User: The target is an acyl-CoA thioesterase-like N-terminal HotDog domain-containing protein from Alphaproteobacteria.

Target sequence: MSDDLLPTRGEQVQAFLGRTPFAQEIGMRCEVMGDEMTAIMPFQQKLIGNFTIQALHGGAIAAFLELTAMAQVYLVTEHLERPPRPINITIDYLRQGHAKDTFARATITKMGRRMCSVRAEAWQDERSKPVTSLLAHFKVSGD

Starting nanobody, numbered sequentially along the chain: QVQLQESGGGLVQPGGSLRLSCAASGTGGSLYYAGWYRQAPGKERELVASIFGSSFAIYAESVEGRFTISRDNVKNTLYLQMNSLKPEDTAMYYCRDDFYGSWGQGTQVTVSS

Predicted structure:
């Protein structure tokens, strides 16, 4: 009975995003199923960075991906002594983001005792044609 | 178990400037996802500025163009540079860590002649 009142890790991830003003500003949502999640950044006109071609601000997509990667690491890392923090991040802008909803997923490519490697991709129409990709390494415990 | 300590508040004349600092300490201290909030007497606590990653900041409309949020990852310190201060900026200013939802104890800023 009382154990059913404790938040799941998925609920903790949702609470973190709810506390993060930038996630709220871009309307970021996550659908969590077990240790997987799909993130959604619904389209908003304010996210347009190039009004001539109606392209999303690359920085907004990059930040959306970083949040997605961090949330995925948080989702699968038990008993954190520290919040996951990026050691390095590489962003590749592959295609222009259009004025529509953007989706993202992150995949843990290596989970170590102290460090975690993550790959993430953002797409709009087809997952096989991402608009932006991210490779990151997070510190997940210790010094 | 992050512990947050604000500093840099004080009494300043209208049009003046202050720089607030928030130092994070304790196990796992980090201000990578963090912001500044303020609460004037009799009012709700409100967001002033928030920072995410290396390139994004959000500001309340009332302070945009006058305040700048920044972070020093080496010192694990969050800053708020406040310029062109107005009497309506008078409030207790709080630092907040978004990851844990932790608050500092606040630093008073008073803008008065």
């Amino acid at each position: 009975m009382s154990d059913d009142l404790l938040p799941t890790r998925g609920e903790q991830v949702q609470a973190f995003l709810g506390r993060t003003p930038f996630a709220q500003e871009i309307g970021m949502r996550c659908e969590v199923m077990g240790d997987e999640m799909t993130a959604i950044m619904p389209f908003q006109q304010k996210l347009i960075g190039n009004f001539t071609i109606q392209a999303l601000h690359g920085g907004a997509i990059a930040a959306f991906l970083e949040l997605t990667a961090m949330a995925q690491v948080y989702l699968v890392t038990e008993h954190l002594e520290r919040p996951p923090r990026p050691i390095n991040i590489t962003i590749d802008y592959l295609r222009q983001g259009h004025a529509k909803d953007t989706f993202a997923r992150a995949t843990i490519t290596k989970m170590g005792r102290r460090m975690c490697s993550v790959r993430a991709e953002a797409w709009q129409d087809e997952r096989s044609k991402p608009v932006t990709s991210l490779l990151a390494h997070f510190k997940v415990s210790g010094d | 178990q992050v512990q947050l300590q604000e500093s840099g508040g004080g009494l300043v004349q209208p049009g003046g400037s202050l720089r607030l600092s928030c130092a994070a300490s304790g196990t796992g201290g980090s201000l990578y996802y963090a912001g500044w909030y303020r609460q004037a007497p009799g009012k709700e606590r409100e967001l002033v500025a928030s920072i995410f990653g290396s390139s994004f900041a959000i500001y309340a409309e009332s302070v945009e163009g006058r305040f700048t949020i920044s972070r020093d990852n080496v010192k694990n310190t969050l800053y708020l540079q406040m310029n062109s201060l107005k009497p309506e900026d008078t409030a207790m200013y709080y630092c907040r860590d978004d990851f844990y939802g932790s608050w500092g104890q606040g630093t008073q800023v008073t803008v008065s002649s």

All structures and binding outcomes here are computed predictions, not experimental measurements.

What does Ser54Leu do in the binder's CDR2?

Advisor: Ser54 has no lasting contact with the target. The change is predicted to weaken binding, so it is dropped. Leucine finds no steady partner either, and the binder shifts, losing packing against target Phe16 and Pro21, which may explain the cost.

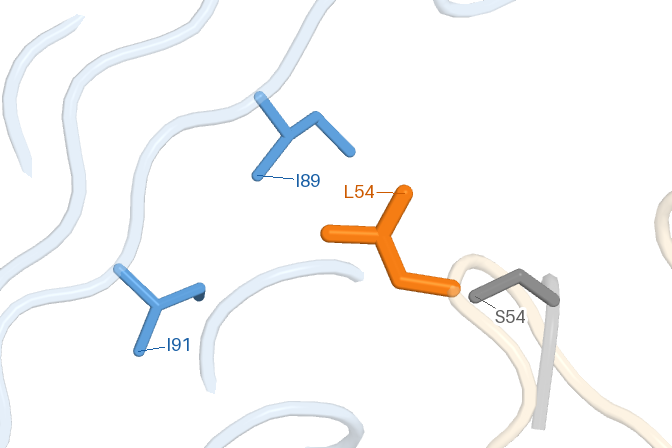
Ser54Leu near target Ile89 and Ile91, with the old side chain gray, the new one orange and target residues blue. Only one of the repeated predictions is pictured each time, with dashes for its possible hydrogen bonds; the text goes by what most predictions agree on, which may be fewer bonds.

User: What about Gly101Leu in CDR3?

Advisor: Gly101 only grazes target Arg19. The calculation disfavors this variant, and the starting design remains the running best. No reliable pose emerges, so the cause is uncertain, though the loop may need glycine's flexibility.

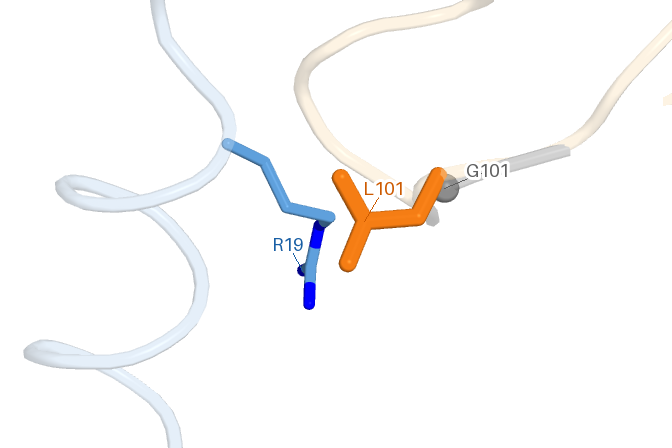
Gly101Leu near target Arg19, with the variant laid onto the earlier pose.

User: And Phe56Tyr in CDR2?

Advisor: Phe56 rests against target Phe22, Gly59 and Ala63. Predicted affinity increases, making this the running best. Tyrosine packs against target Ala63 and Glu66, and its hydroxyl may suit that acidic neighbor, although no hydrogen bond appears in this variant.

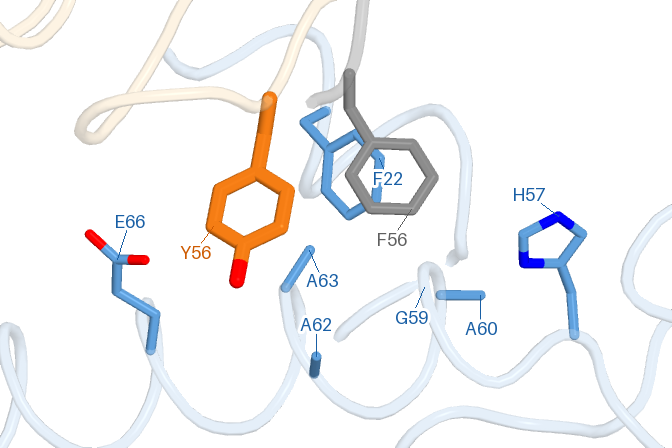
Phe56Tyr with target Phe22, Gly59, Ala63 and Glu66.

User: How does Phe99Trp in CDR3 fare?

Advisor: Phe99 lies against target Phe16, Tyr74, Leu80, Arg82 and Pro83, while its backbone hydrogen-bonds to Arg19. The change is predicted to be helpful and is carried forward. Tryptophan keeps all these contacts and adds target Pro84, so its larger ring probably fills the site more fully. Binder Ser54 also gains hydrogen bonds to target Glu66.

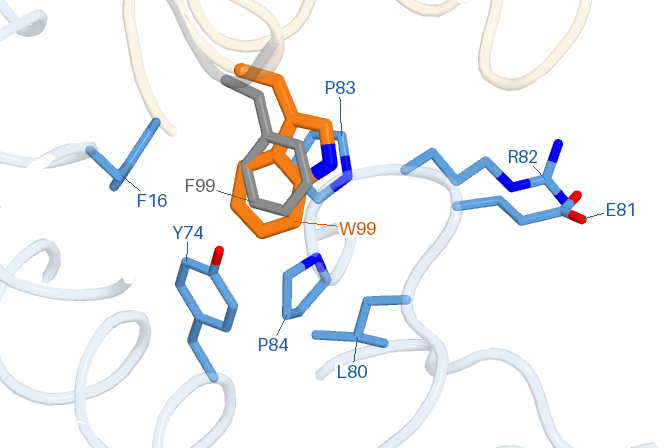
Phe99Trp among target Phe16, Tyr74, Leu80, Arg82, Pro83 and Pro84.

User: What if Ser30Gly in CDR1, Gly53Ala and Tyr56Thr in CDR2, and Tyr100Arg in CDR3 come together?

Advisor: Ser30 brushes target Arg82, and Gly53 brushes Glu66 and Pro86. Tyr56 packs against target Ala63 and Glu66, now hydrogen-bonding to the latter, and Tyr100 bonds to the backbone of target Glu81. Predicted affinity decreases sharply, and the variant is discarded. The pose moves. Ala53 engages target Glu66 and Pro86, but Thr56 reaches only Gly59, and Arg100 sits near the like-charged Arg82. Lost packing and repulsion are plausible causes, but no single change can be blamed.

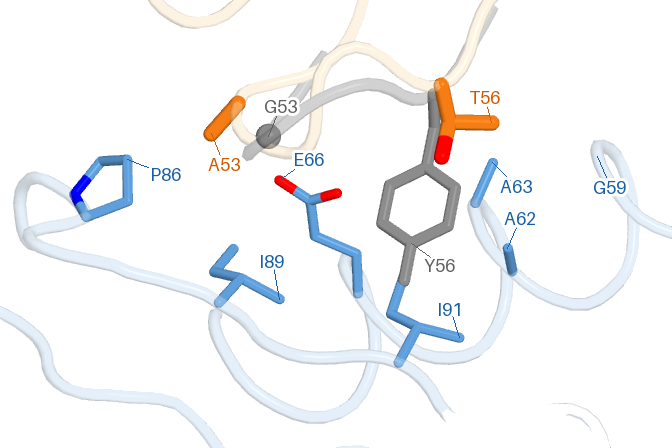
Tyr56Thr and Gly53Ala near target Gly59, Ala63, Glu66 and Pro86, with the old binder laid onto the new pose.

User: What does Gly53Leu do by itself?

Advisor: Gly53 has only faint contact with target Glu66 and Pro86. The change is predicted to be very harmful and is not kept. Leucine reaches target Glu66 and Ile89, but binder Tyr56 loses its hold on Glu66, and binder Ser54 leaves target Pro86. With these neighbors, the added bulk seems to disrupt the loop's fit.

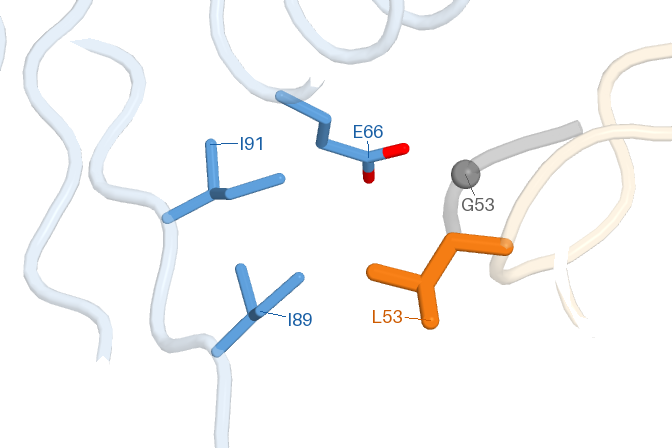
Gly53Leu by target Glu66, Ile89 and Ile91, with the old binder laid onto the new pose.

User: And Phe52Leu, also in CDR2?

Advisor: Phe52 sits on a hydrophobic patch formed by target Phe22, Ala63 and Leu67. Binding is predicted to weaken, so Phe52 stays. Leucine touches the same residues, but binder Ser54 loses its hydrogen bonds to target Glu66 and its contact with Pro86. The smaller side chain may position this loop differently.

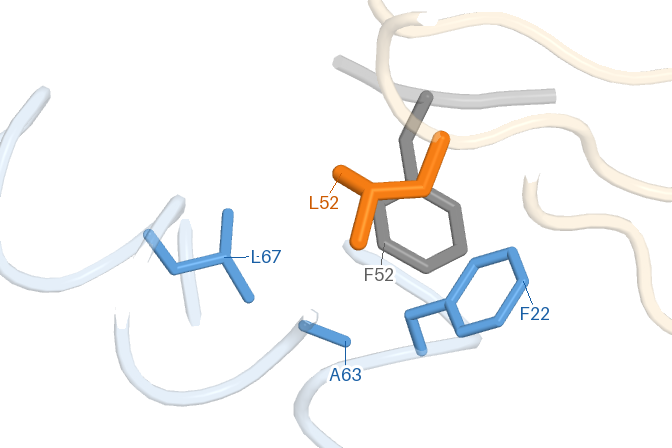
Phe52Leu against target Phe22, Ala63 and Leu67.

User: What happens with Phe52Leu, Gly53Leu and Ser54Leu combined?

Advisor: Phe52 covers that hydrophobic patch, Gly53 skims target Glu66 and Pro86, and Ser54 hydrogen-bonds to Glu66 and touches Pro86. The calculation favors the combination, which becomes the running best.

Leu52 keeps the patch and adds target Glu66. Leu53 packs against target Pro86, Ile89 and Phe138, and Leu54 against Glu66, Ile89 and Ile91. Both also hydrogen-bond to Glu66 through their backbones. Each change was disfavored alone, Ser54Leu on an earlier design, so the leucines probably settle as a unit, covering nonpolar strand residues while their backbone satisfies the glutamate.

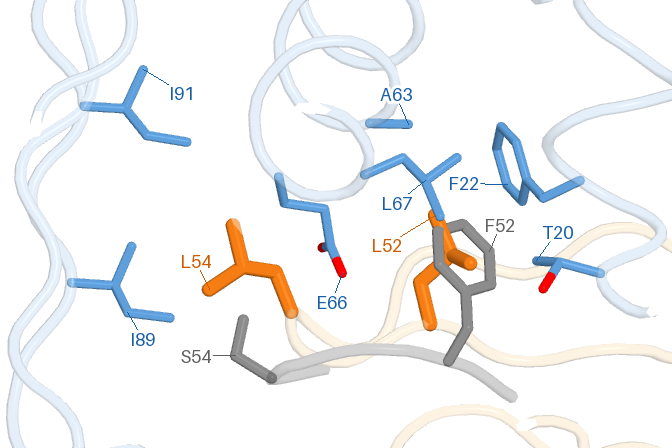
Phe52Leu and Ser54Leu with target Phe22, Ala63, Glu66, Leu67, Ile89 and Ile91.

User: How about Ile58Trp in CDR2?

Advisor: Ile58 nestles against target Pro21, Phe22 and Glu25. Predicted affinity decreases steeply, so isoleucine is retained. Tryptophan loses target Pro21, while binder Leu52 leaves target Leu67 and binder Arg96 stops packing against target Arg19. The ring is probably too bulky to let the rest of the interface seat properly.

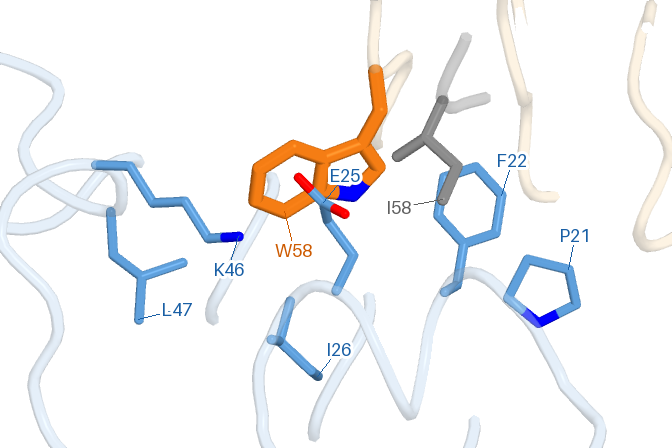
Ile58Trp beside target Pro21, Phe22 and Glu25.

User: What about Leu53Asn with the CDR3 changes Arg96Asp and Asp98Gln?

Advisor: Leu53 covers target Pro86, Ile89 and Phe138 and bonds to Glu66. Arg96 and Asp98 both pack against and hydrogen-bond to target Arg19, despite Arg96 sharing its charge. This variant is strongly disfavored by the calculation and set aside. The pose shifts, Asn53 keeps only a bond to target Glu66, Asp96 hardly reaches Pro21, and Gln98 merely packs against Arg19. Lost packing and hydrogen bonds may outweigh any relief from repulsion, though their shares are unknown.

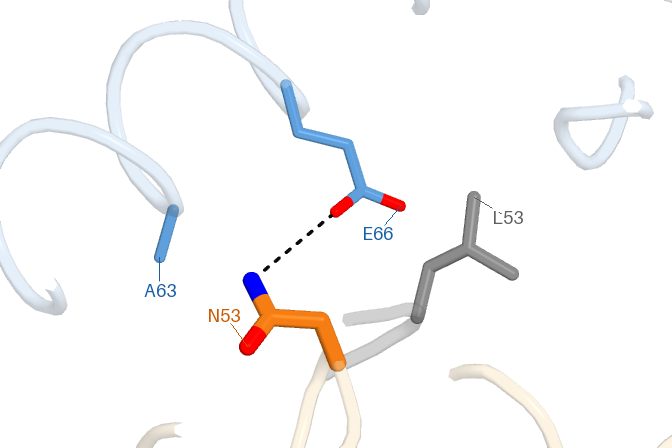
Leu53Asn near target Ala63 and Glu66, with the old binder laid onto the new pose.

User: And Leu53Ser alone?

Advisor: Leu53 supplies that same nonpolar packing and backbone bond. Replacing it is predicted to be harmful, and the running best stands. Serine hydrogen-bonds to target Glu66 but leaves Pro86, Ile89 and Phe138, and binder Leu52 loses contacts too. A polar bond apparently cannot replace leucine's fit in this loop.

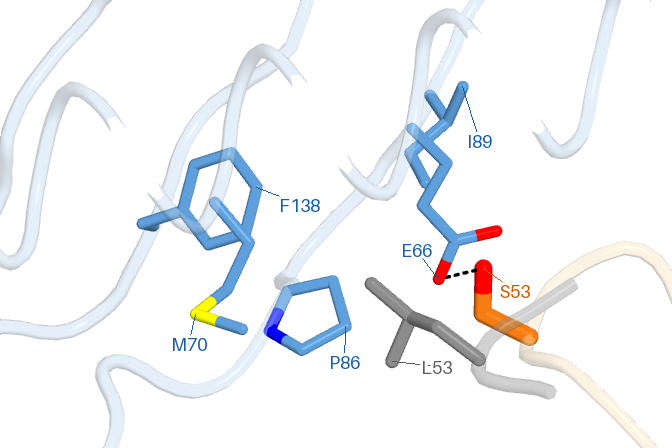
Leu53Ser with target Glu66, Pro86, Ile89 and Phe138.

User: How do Ser30Asp, Leu53Ala, Ala57Thr and Tyr100Arg fare together?

Advisor: Ser30 grazes target Pro83, and Ala57 in CDR2 grazes Phe22. Leu53 spans target Pro86, Ile89 and Phe138, while Tyr100 packs against Glu81 and Pro83 and bonds to the Glu81 backbone. Predicted affinity decreases greatly, so none is kept. Asp30 gains a salt bridge to target Arg82, and Thr57 remains peripheral. However, Ala53 loses target Ile89 and Phe138, and Arg100 keeps only the hydrogen bond. The salt bridge seemingly cannot offset the combined losses.

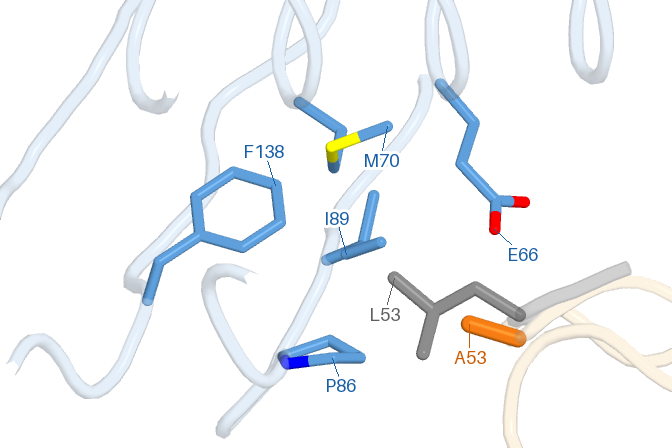
Leu53Ala with target Glu66, Pro86, Ile89 and Phe138.

User: What does Leu53His do?

Advisor: Leu53 pairs its nonpolar contacts with the backbone bond to target Glu66. Histidine is predicted to weaken binding markedly and is dropped. It touches only target Pro86, and binder Leu52 and Tyr56 also lose packing. A flat, polar ring seems a poor substitute despite its similar size.

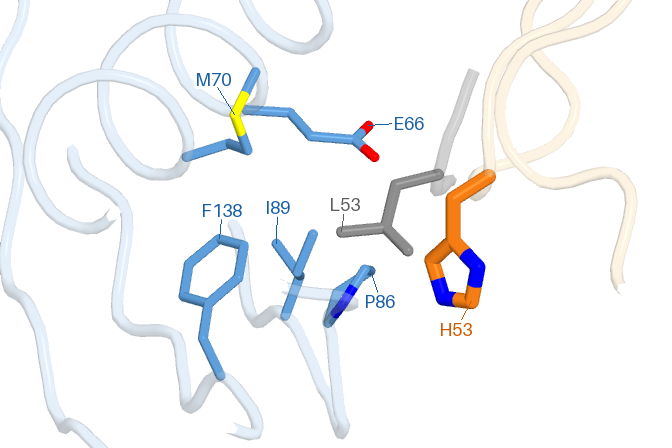
Leu53His with target Glu66, Pro86, Ile89 and Phe138.

User: What about Tyr33Phe in CDR1?

Advisor: Tyr33 packs against target Phe16, Leu67 and Met70 and hydrogen-bonds to Glu66. The calculation heavily disfavors the change, so tyrosine stays. Phenylalanine keeps target Leu67 and Met70 but loses Phe16 and the bond. Since only the hydroxyl is removed, it likely anchors the ring and gives the glutamate a partner within the interface.

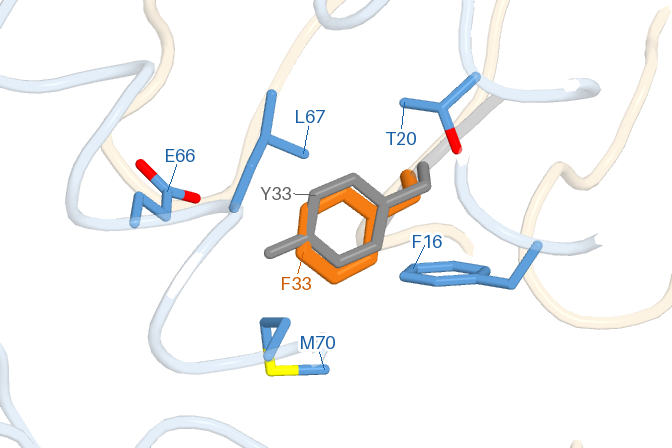
Tyr33Phe among target Phe16, Glu66, Leu67 and Met70.

User: And Tyr56Phe?

Advisor: Tyr56 now lies against target Phe22, Gly59, Ala62 and Ala63. The change is predicted to be harmless, with no clear gain, so the running best keeps tyrosine. Phenylalanine makes the same contacts. Tyr56 lost its bond to target Glu66 when the leucines arrived, which probably makes its hydroxyl dispensable in this setting.

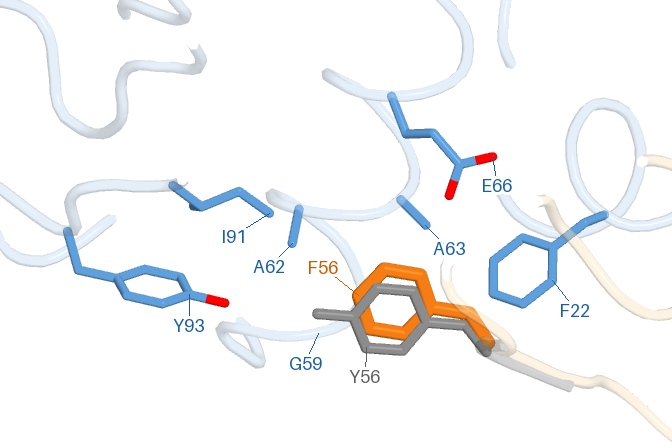
Tyr56Phe with target Phe22, Gly59, Ala62 and Ala63.

User: How does Leu53Thr fare?

Advisor: Leu53 still bonds to target Glu66 and covers Pro86, Ile89 and Phe138. Predicted affinity decreases by a wide margin, and leucine is retained. Threonine scarcely meets target Glu66, and binder Leu54 loses Glu66 and Ile91. A short side chain that branches next to the backbone may distort the loop.

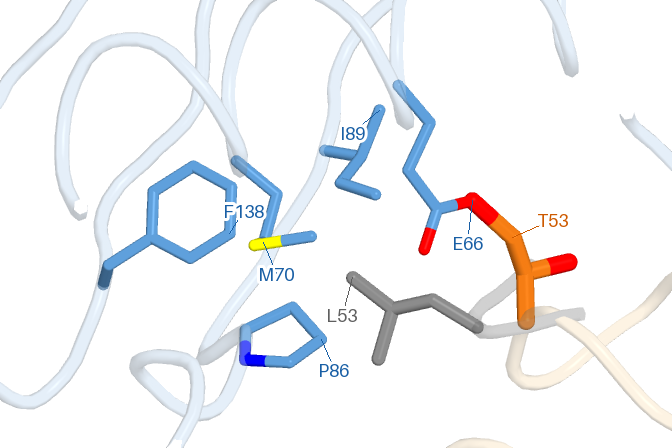
Leu53Thr with target Glu66, Pro86, Ile89 and Phe138.

User: What about Gly28Arg in CDR1 with Tyr56Ile, Trp99Phe and Tyr100Arg?

Advisor: Gly28 skims target Glu81 and Pro83, and Tyr56 covers Phe22, Gly59, Ala62 and Ala63. Trp99 packs against target Phe16, Met70, Tyr74, Pro83 and Pro84, bonding to Arg19 and the Leu80 backbone. Tyr100 holds target Glu81 and Pro83. Together the changes are predicted to strengthen binding, and all are carried forward.

Arg28 has no stable contact, and Arg100 only brushes target Arg19 and Glu81. Ile56 keeps target Phe22, Ala62 and Ala63. Phe99 retains the Arg19 bond and packs against target Phe16, Tyr74 and Leu80 through Pro83. Binder Tyr32 and Tyr33 gain target Pro83, while Leu53 loses Ile89 and Phe138. These contacts do not clearly explain the gain, and no one change can be credited.

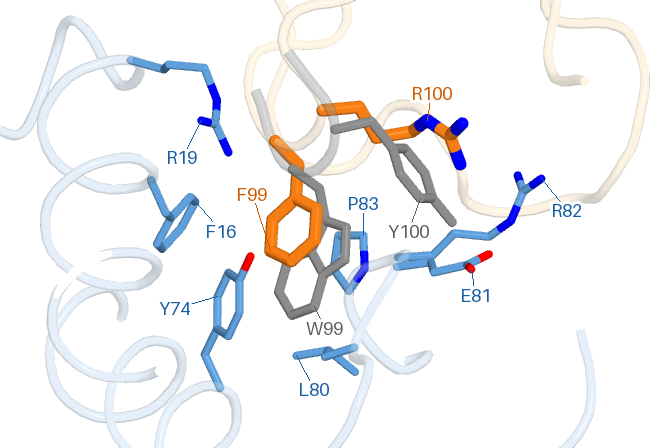
Trp99Phe and Tyr100Arg near target Phe16, Arg19, Tyr74, Glu81 and Pro83.

User: Which design is best overall?

Advisor: That last variant, which carries Gly28Arg, Phe52Leu, Gly53Leu, Ser54Leu, Phe56Ile and Tyr100Arg relative to the start. It is predicted to bind far more strongly than the starting design, with a confidently modelled interface.

Final sequence: QVQLQESGGGLVQPGGSLRLSCAASGTRGSLYYAGWYRQAPGKERELVASILLLSIAIYAESVEGRFTISRDNVKNTLYLQMNSLKPEDTAMYYCRDDFRGSWGQGTQVTVSS

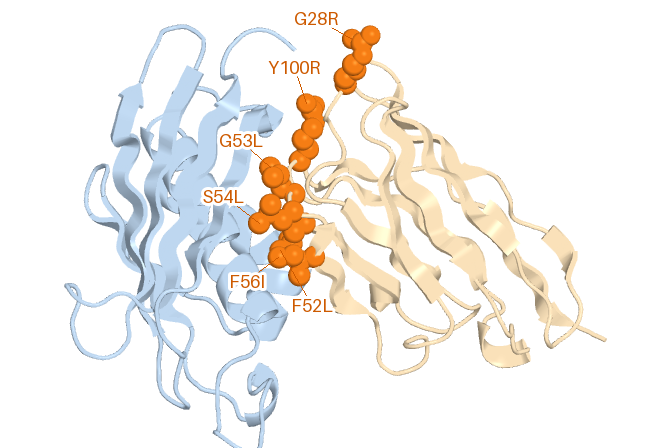
The whole final complex, with the target pale blue, the binder pale orange and side chains that differ from the start as orange spheres.

User: What does this target want from a binder?

Advisor: The predictions favor nonpolar packing around a well-satisfied target Glu66, which takes hydrogen bonds from the binder's Tyr33 hydroxyl and the backbone at positions 53 and 54. Leucines at binder positions 52 to 54 are favored as a set, covering target Phe22, Ala63, Leu67, Pro86 and Ile89.

Binder position 56 accepts an aromatic ring or, alongside other changes, isoleucine, while 58 prefers isoleucine to tryptophan against target Pro21. Position 99 suits an aromatic ring beside target Phe16, Tyr74 and Pro83. Binder Arg96 and Asp98 hold target Arg19, though neither is changed alone.

The predictions argue against removing the Tyr33 hydroxyl, introducing the leucines singly, or giving position 53 a small or polar side chain once the set is in place. Leucine at 101 is also disfavored, with less certainty.